An antibody Fv against a DUF3892 domain-containing protein

We start with an antibody Fv modelled against a DUF3892 domain-containing protein from Bacillota. Its heavy-chain loops lie across a helix and the neighbouring strands of the target.

Target sequence: MDPNKAIIQSVHYGDGGISAVQFQDGRVVDIANAIAMTEAGLIEDVNTGKNREGQKTLRSYPDGDPSNNLSNLPRF

Starting design: VH: QVQLVQSGAEVKKPGASVKVSCKGSGYDFAWHNIHWVRQAPGQRLEWIGEIFLLVATTKYNQKFKGRVTLTVDISASTAYMELSSLRSEDTAVYYCARALFSLITGTRLDIWGQGTLVTVSS VL: DVVMTQSPLSLPVTPGEPASISCRSSQSLVDSNGDTFLNWYLQKPGQSPQLLIYGASNRDSGVPDRFSGSGSGTDFTLKISRVEAEDVGVYYCMQTIQSQLTFGQGTKVEIK

Modelled complex:
């Protein structure tokens, strides 16, 4: 793992899924910024995808480790 | 100490463009949003847009979409606002501000630049 | 857009007296979790705005405790328990429930 990448500690759900993420250092960014960071390779263990409406979403990287799945993270 | 320092006053003719700089110091510049807010003489504060500096993602007030561009030079710790096709009603003081964000309290603009007067006159 | 309306627009005060400023929004500033998205800023003469209150009732660091914010839904109040000469300027409310931030007209507080 790249030690300089951000690690998502917890997630916030809004009306349409994840609306924000909190990193291990306590910083919070909204989902649009988290997606942009993911596309820039700045967040560990996540990738981007699209929902049925074609909107970009944040997705767990398929590495087989359930401890880092977004759905298993604490919610805030 | 945390501060934002803006470029100096500008006088422009209608139809020109202006680019205002906002240099941050004393904090982790790239990990914050910078917001741009203007104030025409005797008028309320008006939000122009924001940029998340780390990845240069932007949101704009629809009133200015198509005429405003927000950019960043992270290596220079400097954000920029460019406003094109200037009109006399664009005469205002333009502020940059650092944002803090919380899901329970929202966006707050805790550190402001000193303001940049842009005068548009023929 | 969320429209923010302040009253009064001008508020002459005597030092040592209390002051109260109203801010009303065209739609609720409370989200589904019950959290409130309203800030207050002060712009002293010739200065940039400065943050006073966030989340309707939280004072920013260094803001004197004579400033207090309250309200919920669409109706918000900033109170100054005892106005000091340094408190003159224009006070603005701002909503942050939407990404497009909007400000009230401002309330000019001045010594009479």
């Amino acid at each position: 793992m790249d030690p300089n990448k951000a690690i998502i500690q917890s997630v916030h759900y809004g009306d349409g899924g994840i609306s924000a993420v909190q990193f291990q250092d306590g910083r919070v960014v909204d989902i649009a910024n988290a997606i942009a960071m993911t596309e820039a390779g700045l967040i560990e263990d996540v990738n981007t995808g699209k929902n049925r409406e074609g909107q970009k979403t944040l997705r767990s990287y398929p590495d087989g480790d359930p401890s880092n799945n977004l759905s298993n993270l604490p919610r805030f | 100490q945390v501060q934002l320092v803006q470029s100096g006053a500008e006088v422009k003719k209608p139809g020109a463009s202006v680019k205002v700089s906002c240099k941050g110091s004393g904090y982790d510049f790239a990990w914050h949003n910078i917001h741009w807010v203007r104030q025409a003489p005797g008028q309320r504060l008006e939000w122009i847009g924001e940029i998340f500096l780390l990845v240069a993602t932007t949101k704009y007030n629809q009133k200015f979409k198509g005429r405003v561009t927000l950019t960043v030079d992270i290596s220079a710790s400097t954000a920029y606002m460019e406003l094109s096709s200037l009109r006399s009603e664009d005469t205002a003081v333009y502020y940059c501000a650092r944002a803090l964000f919380s899901l329970i309290t929202g966006t707050r603009l805790d550190i402001w630049g000193q303001g940049t007067l842009v005068t548009v006159s023929s | 857009d969320v429209v923010m309306t302040q009253s009064p627009l001008s508020l002459p005060v005597t030092p040592g007296e209390p002051a109260s400023i109203s801010c009303r929004s065209s739609q609720s500033l409370v989200d589904s979790n019950g959290d409130t998205f309203l800030n207050w800023y002060l712009q002293k003469p010739g200065q940039s705005p400065q943050l006073l209150i966030y989340g309707a009732s939280n004072r920013d660091s260094g803001v004197p405790d004579r400033f207090s914010g309250s309200g919920s839904g669409t109706d918000f109040t900033l109170k100054i328990s005892r106005v000091e000469a340094e408190d003159v300027g224009v006070y603005y409310c701002m909503q942050t429930i939407q990404s497009q931030l909007t400000f009230g007209q401002g309330t000019k507080v001045e010594i009479k």

Every structure and binding outcome here is predicted by computer, and none is measured. Numbering runs sequentially along each chain. Binder residues are labelled heavy or light, and all others belong to the target.

Heavy W31, F52, L54 and V55 gather around the target's M37, while heavy F101 rests on V28 and heavy L103 on H12, A20 and F76. Heavy D28 and K59 form salt bridges with the target's R27 and D30, respectively, and heavy T57 hydrogen-bonds to target N33. Each mutant is built on, and compared with, the best design so far, which we call the template.

We begin with heavy D28W, which replaces the aspartate paired with target R27. The mutant underperforms in silico. It cannot be placed reliably on the target, but tryptophan has no charge to offer the arginine, a likely cost.

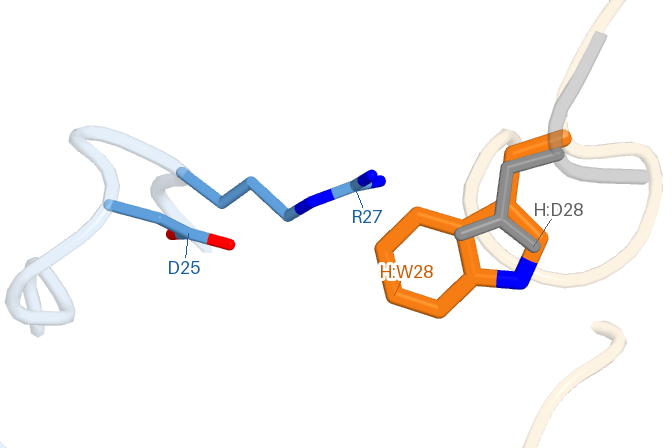
Heavy D28W is laid onto the template's pose near target D25 and R27, with the old side chain gray, the new one orange and target residues blue. These views use one predicted model apiece and draw its polar contacts as dashes; a bond that most other predictions lack is treated as absent in the text.

Next, heavy W31Y changes the ring that lies against target F23, R27 and M37. It comes out behind in the prediction. The pose is uncertain, though tyrosine's hydroxyl may be awkward in this largely nonpolar patch.

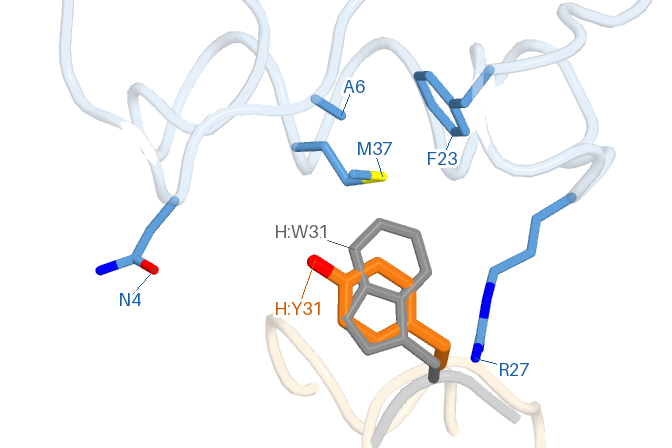
Heavy W31Y is shown with target N4, A6, F23, R27 and M37.

Heavy F52L/K59Y alters both the phenylalanine on target N33 and M37 and the lysine paired with target D30. The result is a predicted loss, with no dependable pose. Removing either the ring or the charge could be responsible.

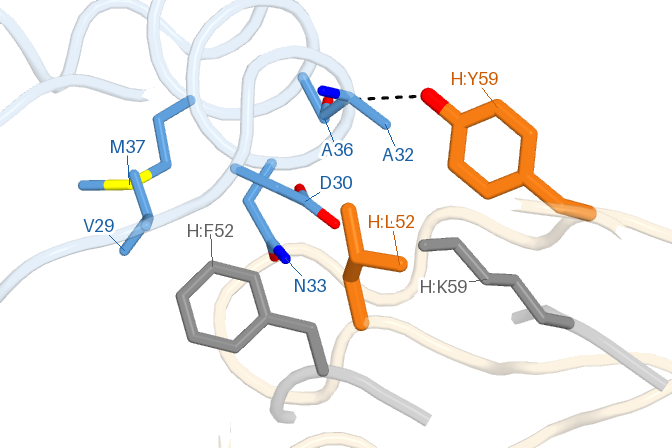
Heavy F52L/K59Y appears near target D30, N33 and M37.

Heavy W31E puts an acid where tryptophan meets target F23, R27 and M37. This substitution is predicted to be damaging. Its contacts are unresolved, but any attraction to the arginine seems insufficient to replace hydrophobic packing.

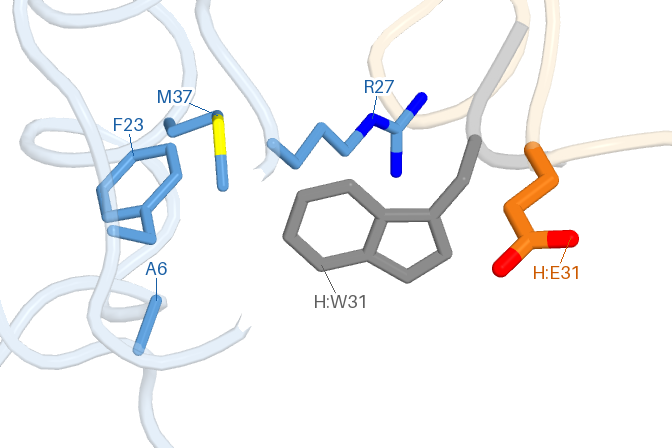
Heavy W31E is drawn with target A6, F23, R27 and M37.

Now take heavy T57N, at the threonine that hydrogen-bonds to target N33. The mutant outperforms the template in silico and takes its place. Asparagine keeps that bond and also touches target A36, so its longer reach probably fits the helix more closely.

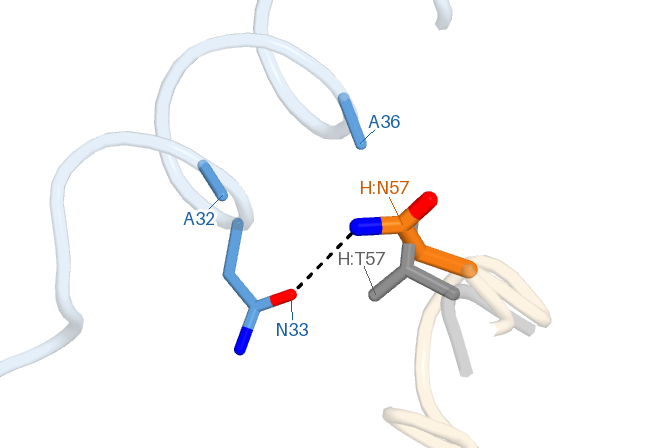
Heavy T57N is shown beside target A32, N33 and A36.

Heavy N33L/F52H changes an asparagine that only grazes the target's own N33, together with the ring on target N33 and M37. It falls far behind in the prediction. No reliable pose emerges. Histidine may be too polar beside the methionine, and leucine cannot hydrogen-bond through its side chain.

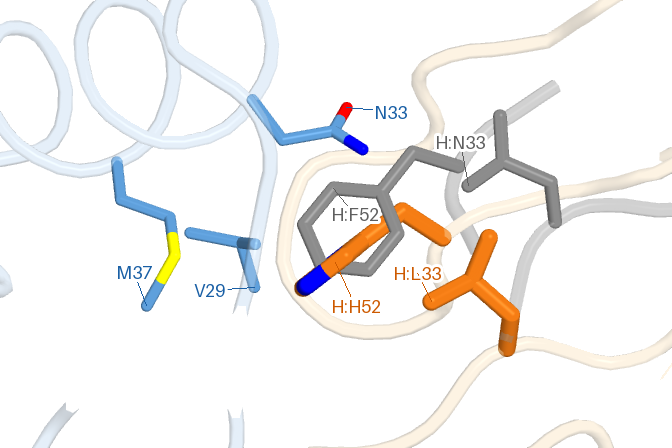
Heavy N33L/F52H appears with target V29, N33 and M37.

In heavy F52N/L103K, that same ring is replaced along with the leucine on target H12, A20 and F76. The predicted loss is large. We have no trustworthy structure, but both substitutions put polar groups where nonpolar ones were packing.

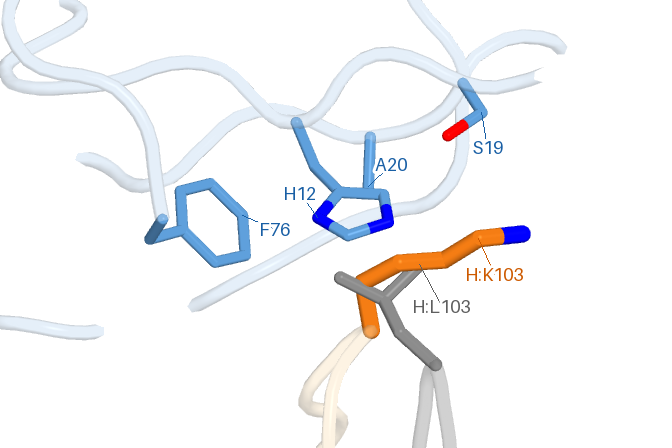
The heavy L103K substitution is shown with target H12, S19, A20 and F76.

Heavy D28N/L103K combines the same leucine replacement with a neutral amide in place of the acid paired with target R27. This mutant underperforms in silico. Heavy N28 only brushes the arginine, and heavy K103 keeps target H12 but leaves A20 and F76. Heavy F52 gains contact with target V29, apparently too little to compensate.

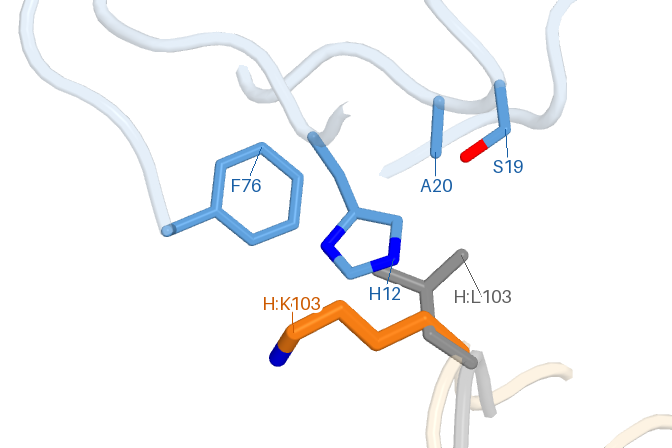
Heavy L103K is drawn among target H12, S19, A20 and F76.

Heavy W31D/F52T exchanges both aromatic residues around target M37 for small polar ones. It is predicted to be severely damaging. The geometry is uncertain, though the methionine plausibly loses much of its hydrophobic cover.

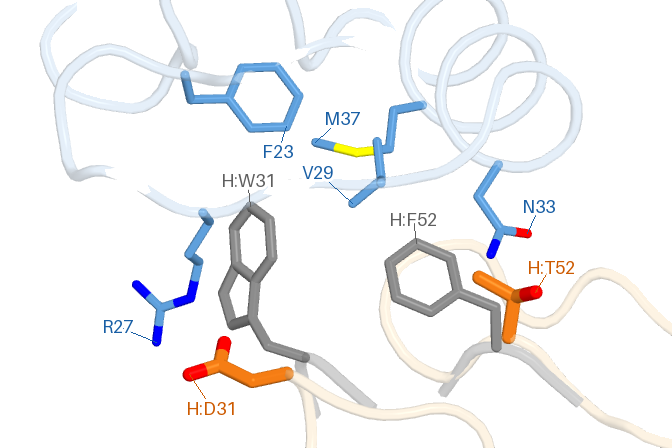
Heavy W31D/F52T is laid onto the template's pose beside target F23, R27, V29, N33 and M37.

Heavy F101R replaces a phenylalanine that, in the current template, lies against target D30. The mutant comes out behind in the prediction. Arginine does form a salt bridge with that aspartate, so the contacts alone do not explain the result. Perhaps the ion pair fails to repay the cost of shedding water.

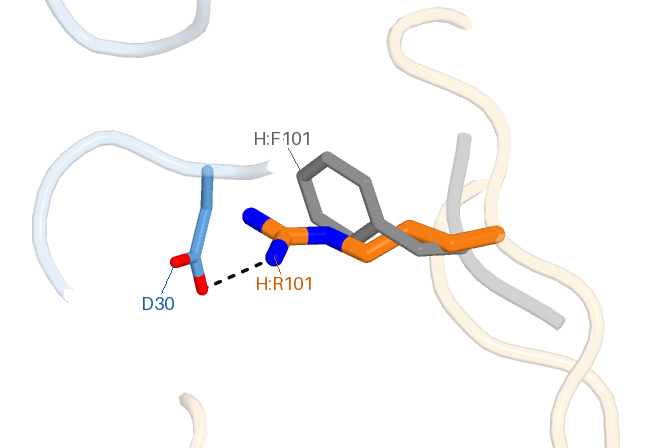
Heavy F101R is shown with target D30.

Heavy W31S/light S32P involves both chains: the tryptophan on target F23, R27 and M37, and a serine that hydrogen-bonds to target D15. Here we see a large predicted loss and no settled pose. The new serine offers little packing surface and proline lacks a hydroxyl, so either could contribute.

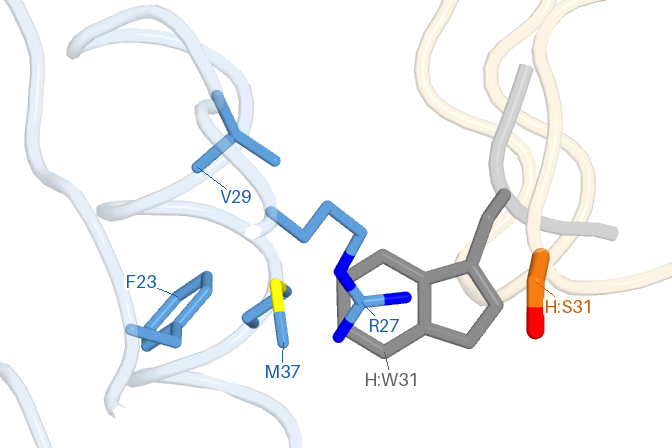
The heavy W31S substitution appears with target F23, R27, V29 and M37.

Heavy W31V/V55E changes that tryptophan again, along with the valine on target A36 and M37. It underperforms badly in silico. Without a credible pose, we can only infer that valine is too small for the ring's place, or that glutamate is unwelcome on the nonpolar face of the helix.

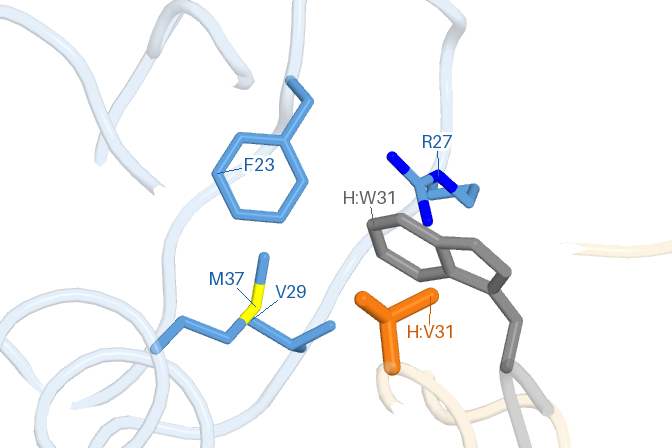
The heavy W31V substitution is drawn with target F23, R27, V29 and M37.

Heavy N33R/N57V replaces the asparagine that skims target N33 and the one that bonds to it while touching target A36. The pair is predicted to be strongly damaging, and its placement is unclear. Valine cannot make the side-chain hydrogen bond, and arginine may crowd the site.

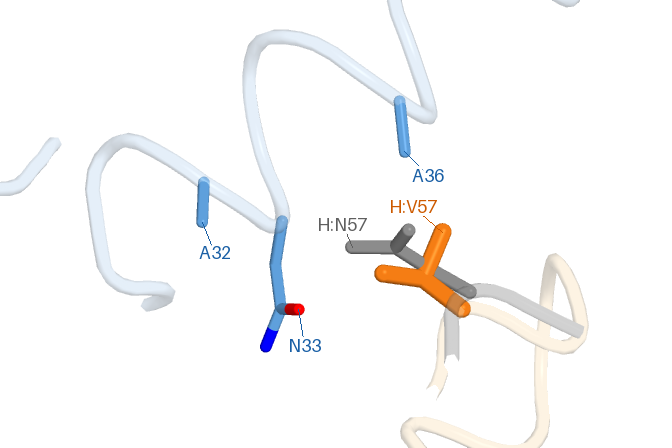
The heavy N57V substitution is shown beside target A32, N33 and A36.

Heavy W31F/L103P changes the tryptophan on target F23, R27 and M37 and the leucine on target H12, A20 and F76. The predicted gain is large, and this mutant becomes the template. Both new residues keep those partners. Heavy F31 and F52 now reach target V29, and heavy F101 adds target A20 and V29. More compact side chains may let the loops settle closer, with proline perhaps steadying its loop, but neither substitution can be credited alone.

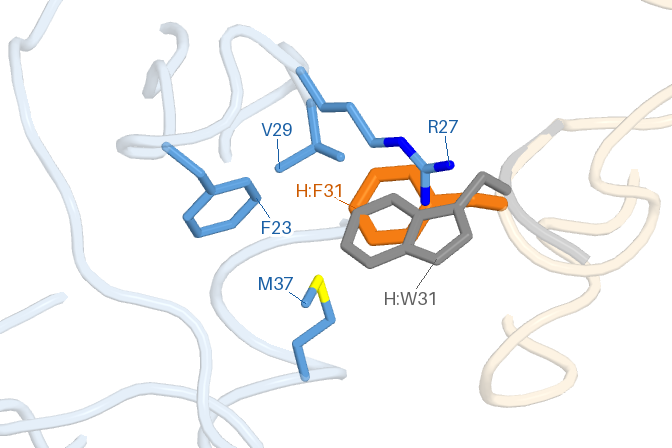
The heavy W31F substitution appears with target F23, R27, V29 and M37.

Heavy P103Y/light S32F puts aromatic rings in place of the proline on target H12, A20 and F76 and the serine bonded to target D15. It comes out far behind in the prediction. Heavy Y103 retains only target H12, and light F32 touches target D15 without the hydrogen bond. Heavy F52 loses target V29, heavy F101 loses target A20, and light N33 loses its bond to the backbone of target Y13. The added bulk probably pushes the surfaces apart.

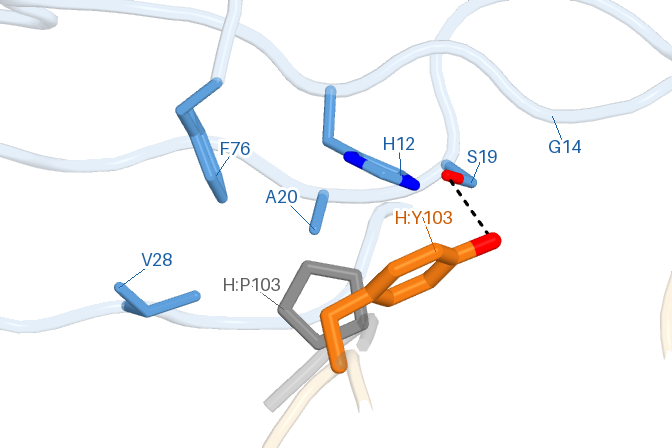
The heavy P103Y substitution is drawn with target H12, G14, S19, A20, V28 and F76.

The best design overall therefore carries heavy W31F/T57N/L103P. It far outperforms the start in silico, and its interface is modelled with confidence.

Final design: VH: QVQLVQSGAEVKKPGASVKVSCKGSGYDFAFHNIHWVRQAPGQRLEWIGEIFLLVANTKYNQKFKGRVTLTVDISASTAYMELSSLRSEDTAVYYCARALFSPITGTRLDIWGQGTLVTVSS VL: DVVMTQSPLSLPVTPGEPASISCRSSQSLVDSNGDTFLNWYLQKPGQSPQLLIYGASNRDSGVPDRFSGSGSGTDFTLKISRVEAEDVGVYYCMQTIQSQLTFGQGTKVEIK

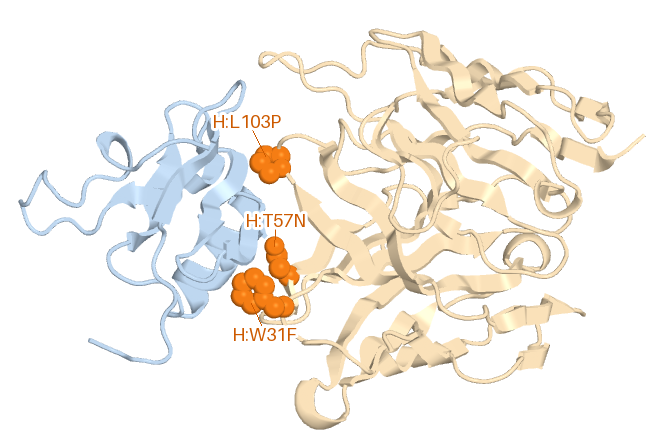
The whole final complex shows the target in pale blue and the binder in pale orange, with side chains that differ from the start as orange spheres.

So what does this target want from a binder? The predictions favor a hydrophobic centre around its V29 and M37, supplied by phenylalanines at heavy 31, 52 and 101 and flanked by heavy L54 and V55. Against target H12, A20 and F76, they favor a compact nonpolar residue at heavy 103, with proline doing best in the company of heavy F31.

Around that centre, they favor matched polar partners: an acid at heavy 28 for target R27 and asparagine at heavy 57 for target N33. The best design also pairs heavy K59 with target D30, heavy N33 with target N33, light S32 with target D15, and light N33 with target H12 and Y13. The predictions argue against charged or polar replacements in the hydrophobic patches, including tyrosine at heavy 31, against giving up the salt bridges, and against adding bulk at heavy 103 and light 32 together.